Scientist: The target is a cyclic nucleotide-binding domain-containing protein from the SAR116 cluster, with this sequence: MNYDFEKLAANFSRRFLKAGDVLFREGDTNGDGYIIETGELELIRNEGDTKIRTAVLGEGEVLGVWKILFANNARYFTAKTTVKTAVIVIPEAHLQAMLDQADPFLLHCFRKWLDVSRQYMKGSSSK

The starting antibody Fv, numbered sequentially along each chain, is: VH: EVKLVESGGGLVQPGGSLRLSCATSGFTFSDHKMAWVRQPPGKALEWLAFISNLSEGYTTDYSASVKGRFTISRDNSQSILYLQMNTLRAEDSATYYCARAMPFSYIARYWGQGTLVTVSA VL: QVLMTQTPLSLPVSLGDQASISCRSSQSLLDSNGVNYLEWYLQKPGQSPKLLIYKAAFEISGVPDRFSGSGSGTDFTLKISRVEAEDLGVYYCFQRGYNPHTFGGGTKLEIK

Here is the predicted structure of the unmutated complex.
């Protein structure tokens, strides 16, 4: 991780959420990414009439950036805070600019690995 | 849960050396920046040094009071932070804390319980 | 080296009172991007420091909402809207805008 990303991350805006607030909902089409600066989020997905908590994310973890890699995907999870939380907001336009500058081969590899991972997640989450 | 545990403090004579350790758990150690801070008995906190993570090349910096005598280092395979203290002086007597920073910063977020160093003839 | 001056040195309060602690930096902590490089910590008796506020005003998970930070540049304030017994201890401001990083001298919050 290079020094320039840390300077850029320091300048991104923050969004402050109380416990139980929703950062984004399953089905949303906005493309902003997020990094948890302090606090905790749970990822929830509806499976029929049942809500399932699939993951809990803590400080330093990244979420919401995968949508931009696969254009026109809706959010797969609802992200809801479990405690008072601050997130760094990475605007969709900034994510797109970063992708435009990325090494094409490395980006291809990352997309391919994510496609495989998404297939496994769909298989696992049906449990 | 983030956990930091300092050890290696004790009684030492002036001019002596000690190595402090900070054992860490509950987070990916290599991703985080670390610091040492001390507090002489009954006095204010004093920042001593920081060390960056592996991706930033182990960049370090020191307060003037310890530069040249103290060395901060890390063992990422064991998740341990170190402070090598050489040429100890009476004014180095303090409780020594390790701290883990928040993501992408040097903001001390989590602190250990401290280890006491006493430098006395 | 940047000098951090806290006032008052001791702040006696009754439980339920509002408390206000000031911190002045000898140099501006505001960078060109509008970020203030100032933190607030609480050290309760016999305990290690605990982060309360970062970047002058940003809230930390696990810290009660009654704590708030304000100010910019050289003048900063920590406020406690309703003091509780668990809030007693020594409060430190801390600057990261300049090397070496420096703490203020501390403000002891204590019962009248």
């Amino acid at each position: 991780m290079n020094y320039d990303f840390e300077k850029l991350a320091a300048n991104f805006s923050r969004r402050f959420l109380k416990a139980g607030d929703v950062l984004f909902r399953e089905g949303d089409t906005n493309g902003d990414g997020y990094i948890i600066e302090t606090g905790e989020l749970e990822l929830i997905r509806n499976e029929g009439d049942t809500k399932i908590r699939t993951a809990v994310l803590g400080e330093g973890e990244v979420l919401g950036v995968w949508k931009i890699l696969f254009a026109n995907n809706a959010r797969y999870f609802t992200a809801k805070t479990t405690v008072k939380t601050a997130v760094i907001v990475i605007p969709e336009a900034h994510l797109q600019a970063m992708l435009d500058q990325a090494d094409p081969f490395l980006l291809h590899c990352f997309r391919k690995w994510l496609d495989v991972s998404r297939q496994y997640m769909k298989g696992s989450s049906s449990k | 849960e983030v956990k930091l545990v300092e050890s290696g403090g004790g009684l030492v004579q002036p001019g002596g050396s000690l190595r402090l350790s900070c054992a860490t758990s509950g987070f990916t150690f290599s991703d985080h920046k670390m610091a040492w801070v001390r507090q002489p008995p009954g006095k204010a906190l004093e920042w001593l040094a920081f060390i960056s993570n592996l991706s930033e090349g182990y960049t370090t910096d020191y307060s003037a009071s310890v530069k040249g005598r103290f060395t901060i280092s890390r063992d990422n395979s064991q998740s341990i932070l170190y402070l090598q203290m050489n040429t100890l002086r009476a004014e180095d007597s303090a409780t020594y804390y390790c701290a883990r920073a928040m993501p992408f910063s040097y903001i001390a977020r989590y602190w250990g319980q401290g280890t006491l160093v006493t430098v006395s003839a | 080296q940047v000098l951090m001056t806290q006032t008052p040195l001791s702040l006696p309060v009754s439980l339920g009172d509002q408390a206000s602690i000031s911190c002045r930096s000898s140099q501006s902590l505001l960078d060109s991007n509008g970020v203030n490089y100032l933190e607030w910590y609480l050290q309760k008796p016999g305990q290690s420091p605990k982060l309360l506020i970062y970047k002058a005003a940003f809230e930390i998970s696990g810290v009660p909402d009654r704590f708030s930070g304000s100010g910019s540049g050289t003048d900063f304030t920590l406020k406690i809207s309703r003091v509780e017994a668990e809030d007693l201890g020594v409060y430190y401001c801390f600057q990261r805008g300049y090397n070496p990083h420096t703490f203020g001298g501390g403000t002891k919050l204590e019962i009248k």

Colleague: All structures and outcomes here are computed, so they reflect predicted interface quality, with no experiment behind them.

Scientist: What happens with asparagine in place of VL Phe58, in CDR-L2?

Colleague: The phenylalanine rests against the target's Arg14 and Phe16. The mutant is expected to be a weaker binder, and it has no reliable pose. A small amide probably cannot replace the ring's broad contact with those strand residues.

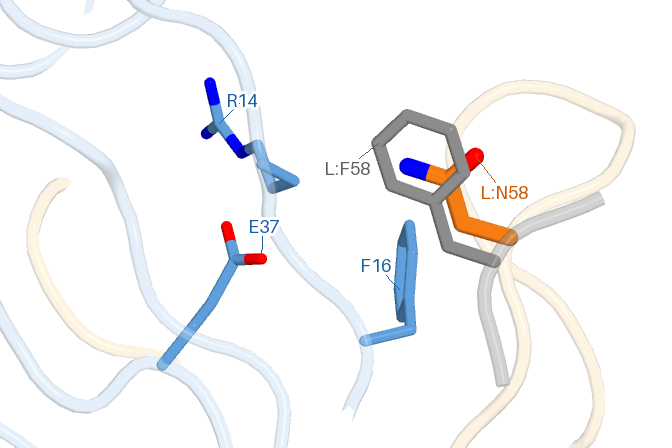
Asparagine in place of VL Phe58 near target Arg14, Phe16 and Glu37, with the old side chain gray, the new one orange and the target's residues blue. The close-ups each come from a single predicted structure, whose polar contacts are dashed; the text follows the consensus of the predictions, so the two can differ.

Scientist: And glycine in place of VH Asn53, in CDR-H2?

Colleague: Asn53 has no consistent contact with the target. The change is predicted to be tolerated, with no real gain, so the starting design remains the current lead. Glycine makes no lasting contact either, though nearby VH Ser55 now meets target Phe5. The amide seems dispensable.

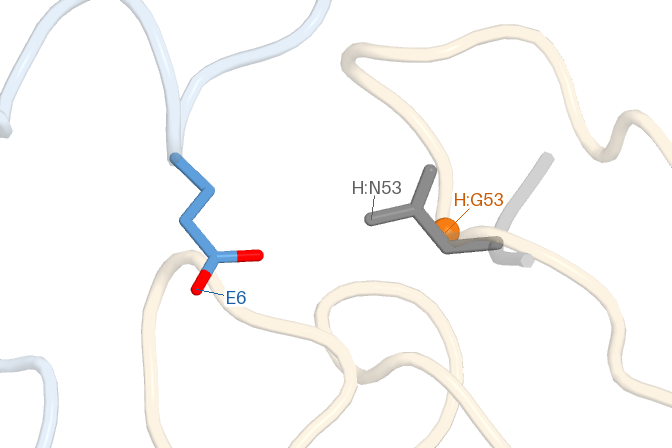
Glycine in place of VH Asn53, with target Glu6.

Scientist: How about tyrosine in place of VH Arg100, in CDR-H3?

Colleague: That arginine forms a salt bridge with target Glu59. A weaker binder is expected, and its placement is uncertain. Tyrosine can donate a hydrogen bond, but it lacks the positive charge that this acidic loop residue probably favors.

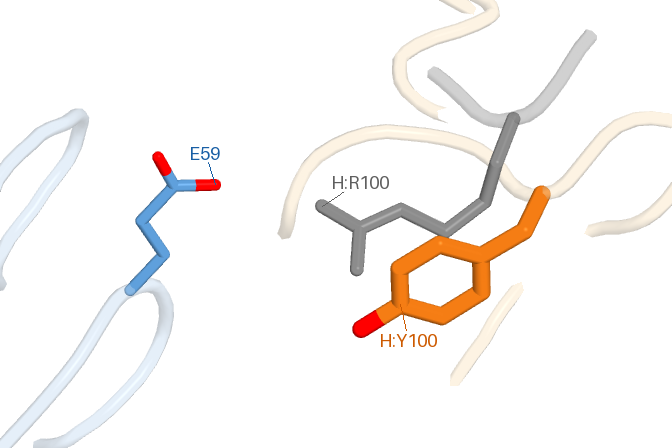
Tyrosine in place of VH Arg100, with target Glu59.

Scientist: What does valine do in place of VH Phe104?

Colleague: This CDR-H3 ring lies against target Phe5 and Ile35. The mutant is expected to be a stronger binder and becomes the current lead. Valine keeps both contacts and adds target Ile88. Elsewhere, VH Glu56 gains a hydrogen bond to the backbone of target Phe5, and VL Lys55 a salt bridge with target Glu6. A compact branched side chain may fit this hydrophobic patch better, letting neighboring loops settle closer.

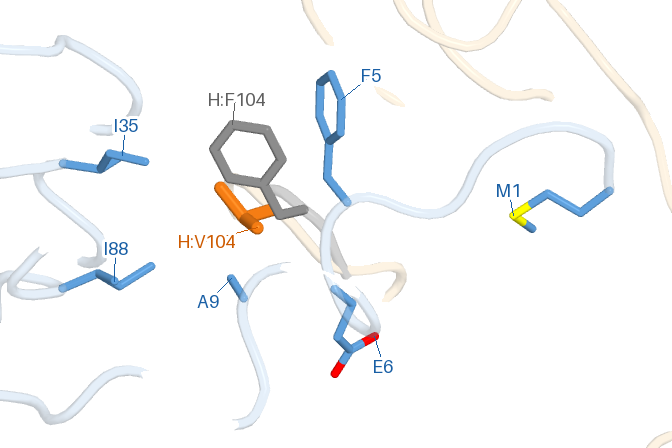
Valine in place of VH Phe104, with target Phe5, Ile35 and Ile88 among the residues drawn.

Scientist: Next door, what about glycine in place of VH Pro103?

Colleague: The proline sits against target Glu37, Glu59 and Gly60. The change is predicted to be very damaging, leaving no trustworthy pose. Proline likely provides both a snug surface and a stiff backbone for CDR-H3, and glycine offers neither.

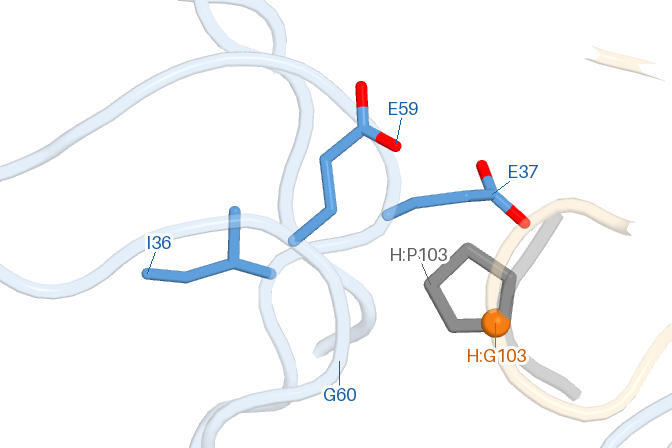
Glycine in place of VH Pro103, laid onto the earlier design's pose, with target Ile36, Glu37, Glu59 and Gly60.

Scientist: And glycine in place of VH Glu56, in CDR-H2?

Colleague: The glutamate touches target Tyr3 and hydrogen-bonds to the backbone of Phe5, although it lies near the like-charged Asp4. This mutant is expected to be a weaker binder. Glycine only grazes target Asn2 and Tyr3. VH Lys33 and Tyr106 gain bonds to target Glu6, and VH Ser55 to Tyr3. However, VH Val104 loses target Ile35, VL Asn33 loses Ala10, and VL Lys55 loses Glu6. The glutamate's anchoring apparently outweighs any repulsion.

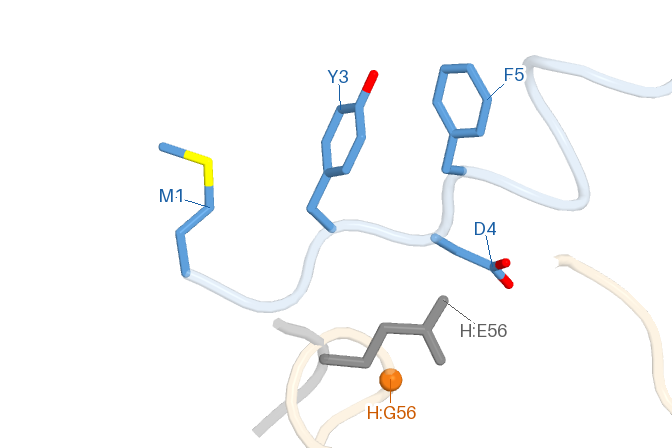
Glycine in place of VH Glu56, with target Met1, Tyr3, Asp4 and Phe5.

Scientist: Suppose we combine methionine in place of VH Val104, phenylalanine in place of VL Tyr54 and tyrosine in place of VL Glu59?

Colleague: Val104 fills the hydrophobic patch, framework Tyr54 leans on and hydrogen-bonds to target Glu37, and VL Glu59 in CDR-L2 forms a salt bridge with target Lys84. A much weaker binder is expected, with no dependable pose. A hydroxyl and a charge disappear while a longer side chain enters the patch, so no single change can be blamed.

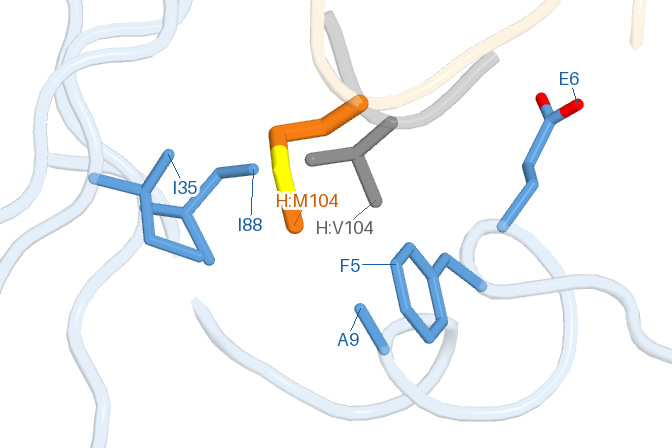
Methionine in place of VH Val104, laid onto the earlier design's pose, with target Phe5, Glu6, Ala9, Ile35 and Ile88.

Scientist: What about proline in place of VH Glu56?

Colleague: The glutamate, again, contacts target Tyr3 and the backbone of Phe5. Proline is predicted to be severely damaging, and the complex cannot be modelled with confidence. Like glycine, it lacks the carboxylate, and its ring may also distort CDR-H2.

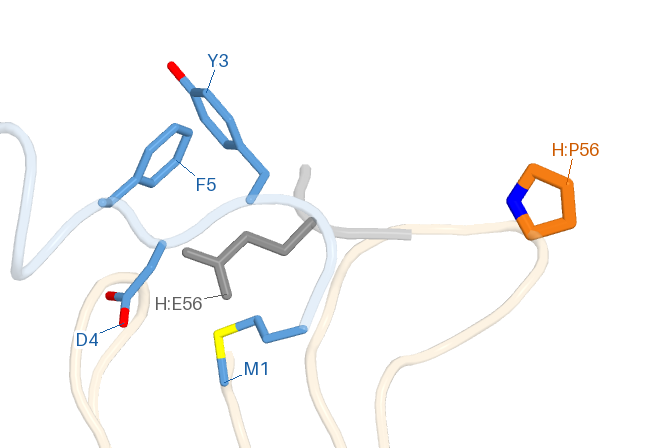
Proline in place of VH Glu56, laid onto the earlier design's pose, with target Met1, Tyr3, Asp4 and Phe5.

Scientist: And alanine in place of VL Glu59, on its own?

Colleague: That glutamate pairs with target Lys84. The mutant is expected to be a far weaker binder, without a settled pose. The charge pair probably matters, even though VL Asp65 also reaches that lysine in the current lead.

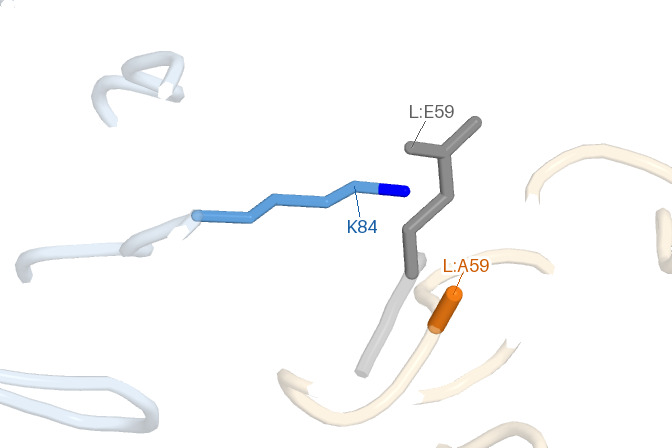
Alanine in place of VL Glu59, with target Lys84.

Scientist: How does arginine fare in place of VL Tyr54?

Colleague: The tyrosine gives target Glu37 a hydrogen bond and a ring to rest against. The change is predicted to be highly damaging, and no reliable pose emerges. Arginine could in principle pair with the glutamate, but the site may need tyrosine's shape and hydroxyl, and target Arg14 is nearby to repel it.

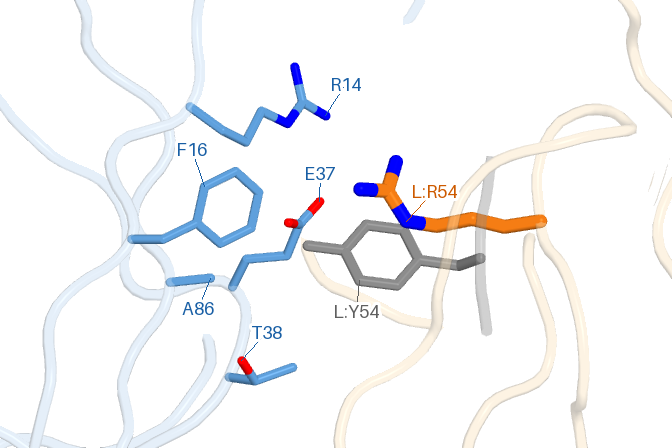
Arginine in place of VL Tyr54, with target Arg14, Phe16, Glu37, Thr38 and Ala86.

Scientist: Take arginine in place of VH Pro103, arginine in place of VL Tyr37 and phenylalanine in place of VL Arg96. What then?

Colleague: Pro103 lies against target Glu37, Glu59 and Gly60. Tyr37 in CDR-L1 touches target Glu6, and Arg96 in CDR-L3 forms a salt bridge with it. This is expected to be a much weaker binder, with uncertain placement. Losing either the proline or the salt bridge could explain that, but their effects cannot be separated.

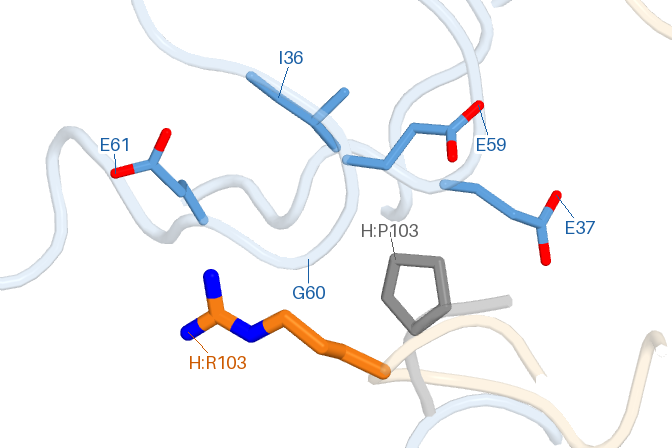
Arginine in place of VH Pro103, with target Ile36, Glu37, Glu59, Gly60 and Glu61.

Scientist: What about lysine in place of VL Tyr37, tyrosine in place of VL Glu59 and serine in place of VL Ile60?

Colleague: Tyr37 contacts target Glu6, VL Glu59 pairs with target Lys84, and Ile60 in CDR-L2 just brushes target Thr38 and Lys84. Together the changes are predicted to be very damaging, with no credible pose. Losing the glutamate could suffice, judging by the alanine mutant, though the others may contribute.

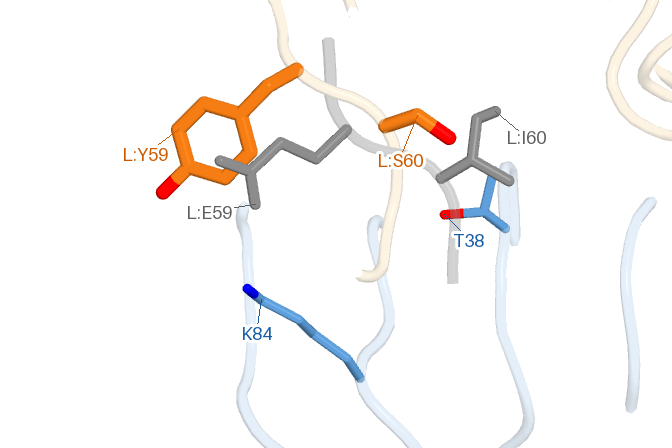
Tyrosine in place of VL Glu59 and serine in place of VL Ile60, with target Thr38 and Lys84.

Scientist: And lysine in place of VH Phe50, in CDR-H2?

Colleague: The ring touches target Met1. A far weaker binder is expected, and its pose is unresolved. That contact alone hardly explains so large an effect. Possibly the charge disturbs the antibody's own packing beneath the loops.

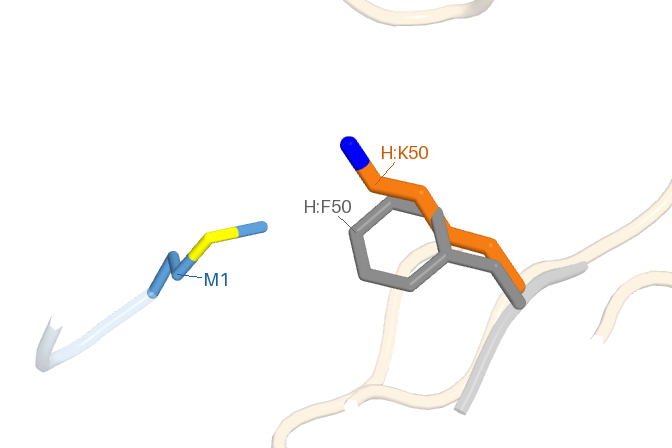
Lysine in place of VH Phe50, laid onto the earlier design's pose, with target Met1.

Scientist: How about serine in place of VH Asn53?

Colleague: The asparagine still has no regular partner on the target. Serine is predicted to be advantageous, and this mutant becomes the current lead, keeping Val104. Serine makes no consistent contact either, and the salt bridge from VL Lys55 to target Glu6 disappears, so the contacts don't explain the gain.

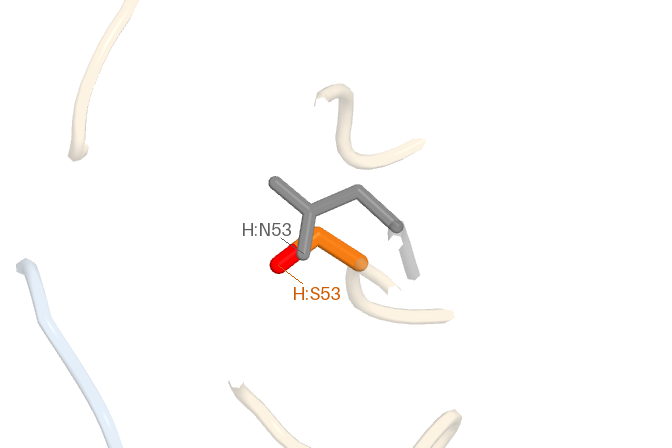
Serine in place of VH Asn53, with no target residue close enough to be drawn.

Scientist: What of tyrosine in place of VH His32, methionine in place of VH Ala108 and serine in place of VL Ala57?

Colleague: They sit in CDR-H1, CDR-H3 and CDR-L2, respectively, and none of the old residues reliably touches the target. The mutant is expected to be a stronger binder, so all three changes enter the current lead. Tyr32 hydrogen-bonds to the backbone of target Glu59, while Met108 and Ser57 make no lasting contact. VH Tyr110 stops resting against that glutamate but keeps its hydrogen bond. Tyrosine's longer reach may help, but no mutant isolates it.

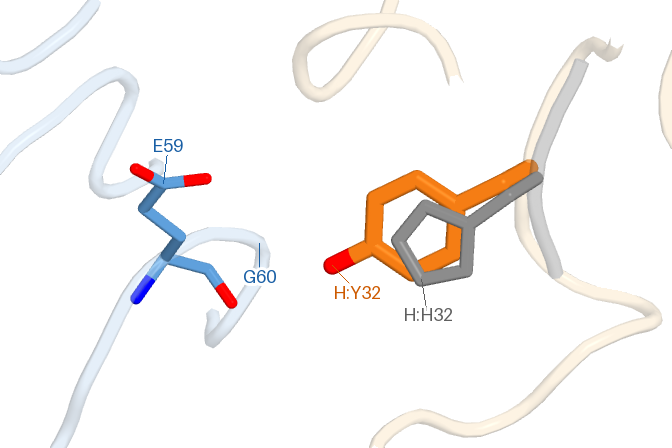
Tyrosine in place of VH His32, with target Glu59 and Gly60.

Scientist: And phenylalanine in place of VH Lys33, arginine in place of VH Pro103 and glutamine in place of VL Ile60?

Colleague: Lys33 in CDR-H1 skims target Asp4, Phe5 and Glu6. Pro103 meets target Glu37, Glu59 and Gly60, and Ile60 lightly touches target Thr38 and Lys84. The combination is predicted to be severely damaging and yields no convincing pose. Every mutant lacking the proline fares badly, which makes it a suspect, though the other changes may add to the loss.

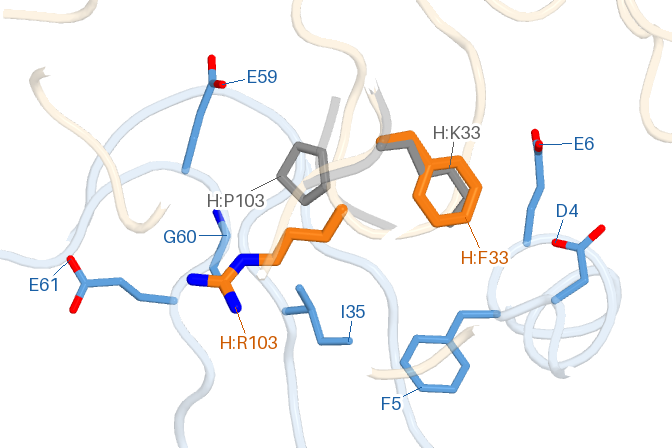
Arginine in place of VH Pro103 and phenylalanine in place of VH Lys33, laid onto the earlier design's pose, with target Asp4, Phe5, Glu6, Glu59 and Gly60 among the residues drawn.

Scientist: Which design comes out best overall?

Colleague: The one carrying VH Tyr32, Ser53, Val104 and Met108 with VL Ser57. It is expected to be a much stronger binder than the start, although its predicted interface is only moderately confident. Its sequence is: VH: EVKLVESGGGLVQPGGSLRLSCATSGFTFSDYKMAWVRQPPGKALEWLAFISSLSEGYTTDYSASVKGRFTISRDNSQSILYLQMNTLRAEDSATYYCARAMPVSYIMRYWGQGTLVTVSA VL: QVLMTQTPLSLPVSLGDQASISCRSSQSLLDSNGVNYLEWYLQKPGQSPKLLIYKASFEISGVPDRFSGSGSGTDFTLKISRVEAEDLGVYYCFQRGYNPHTFGGGTKLEIK

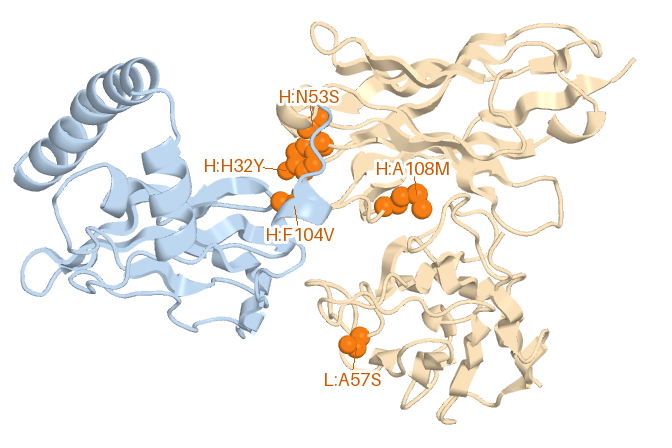
The whole final complex, with the target pale blue, the binder pale orange and the side chains that differ from the start as orange spheres.

Scientist: So what does this target want from a binder?

Colleague: The predictions favor a compact hydrophobic side chain at VH 104 against target Phe5, Ile35 and Ile88, with proline at VH 103 beside it. Target Glu59 suits positive charges and hydrogen-bond donors, supplied by VH Arg100, Arg109, Tyr110 and Tyr32. Target Lys84 suits acids, notably VL Glu59, alongside Asp65. The models also favor tyrosine at VL 54 for target Glu37, an aromatic ring at VL 58 for target Phe16, and glutamate at VH 56 for the target's N-terminal backbone. Serine is favored at VH 53, for unclear reasons. VL Arg96 pairs with target Glu6, though it is never changed alone.

The predictions argue against removing the charges at VH 100 and VL 59, replacing Pro103, and putting glycine or proline at VH 56. They also disfavor swapping the rings at VH 50 and VL 54 for positive side chains, even when an acidic target residue is close by.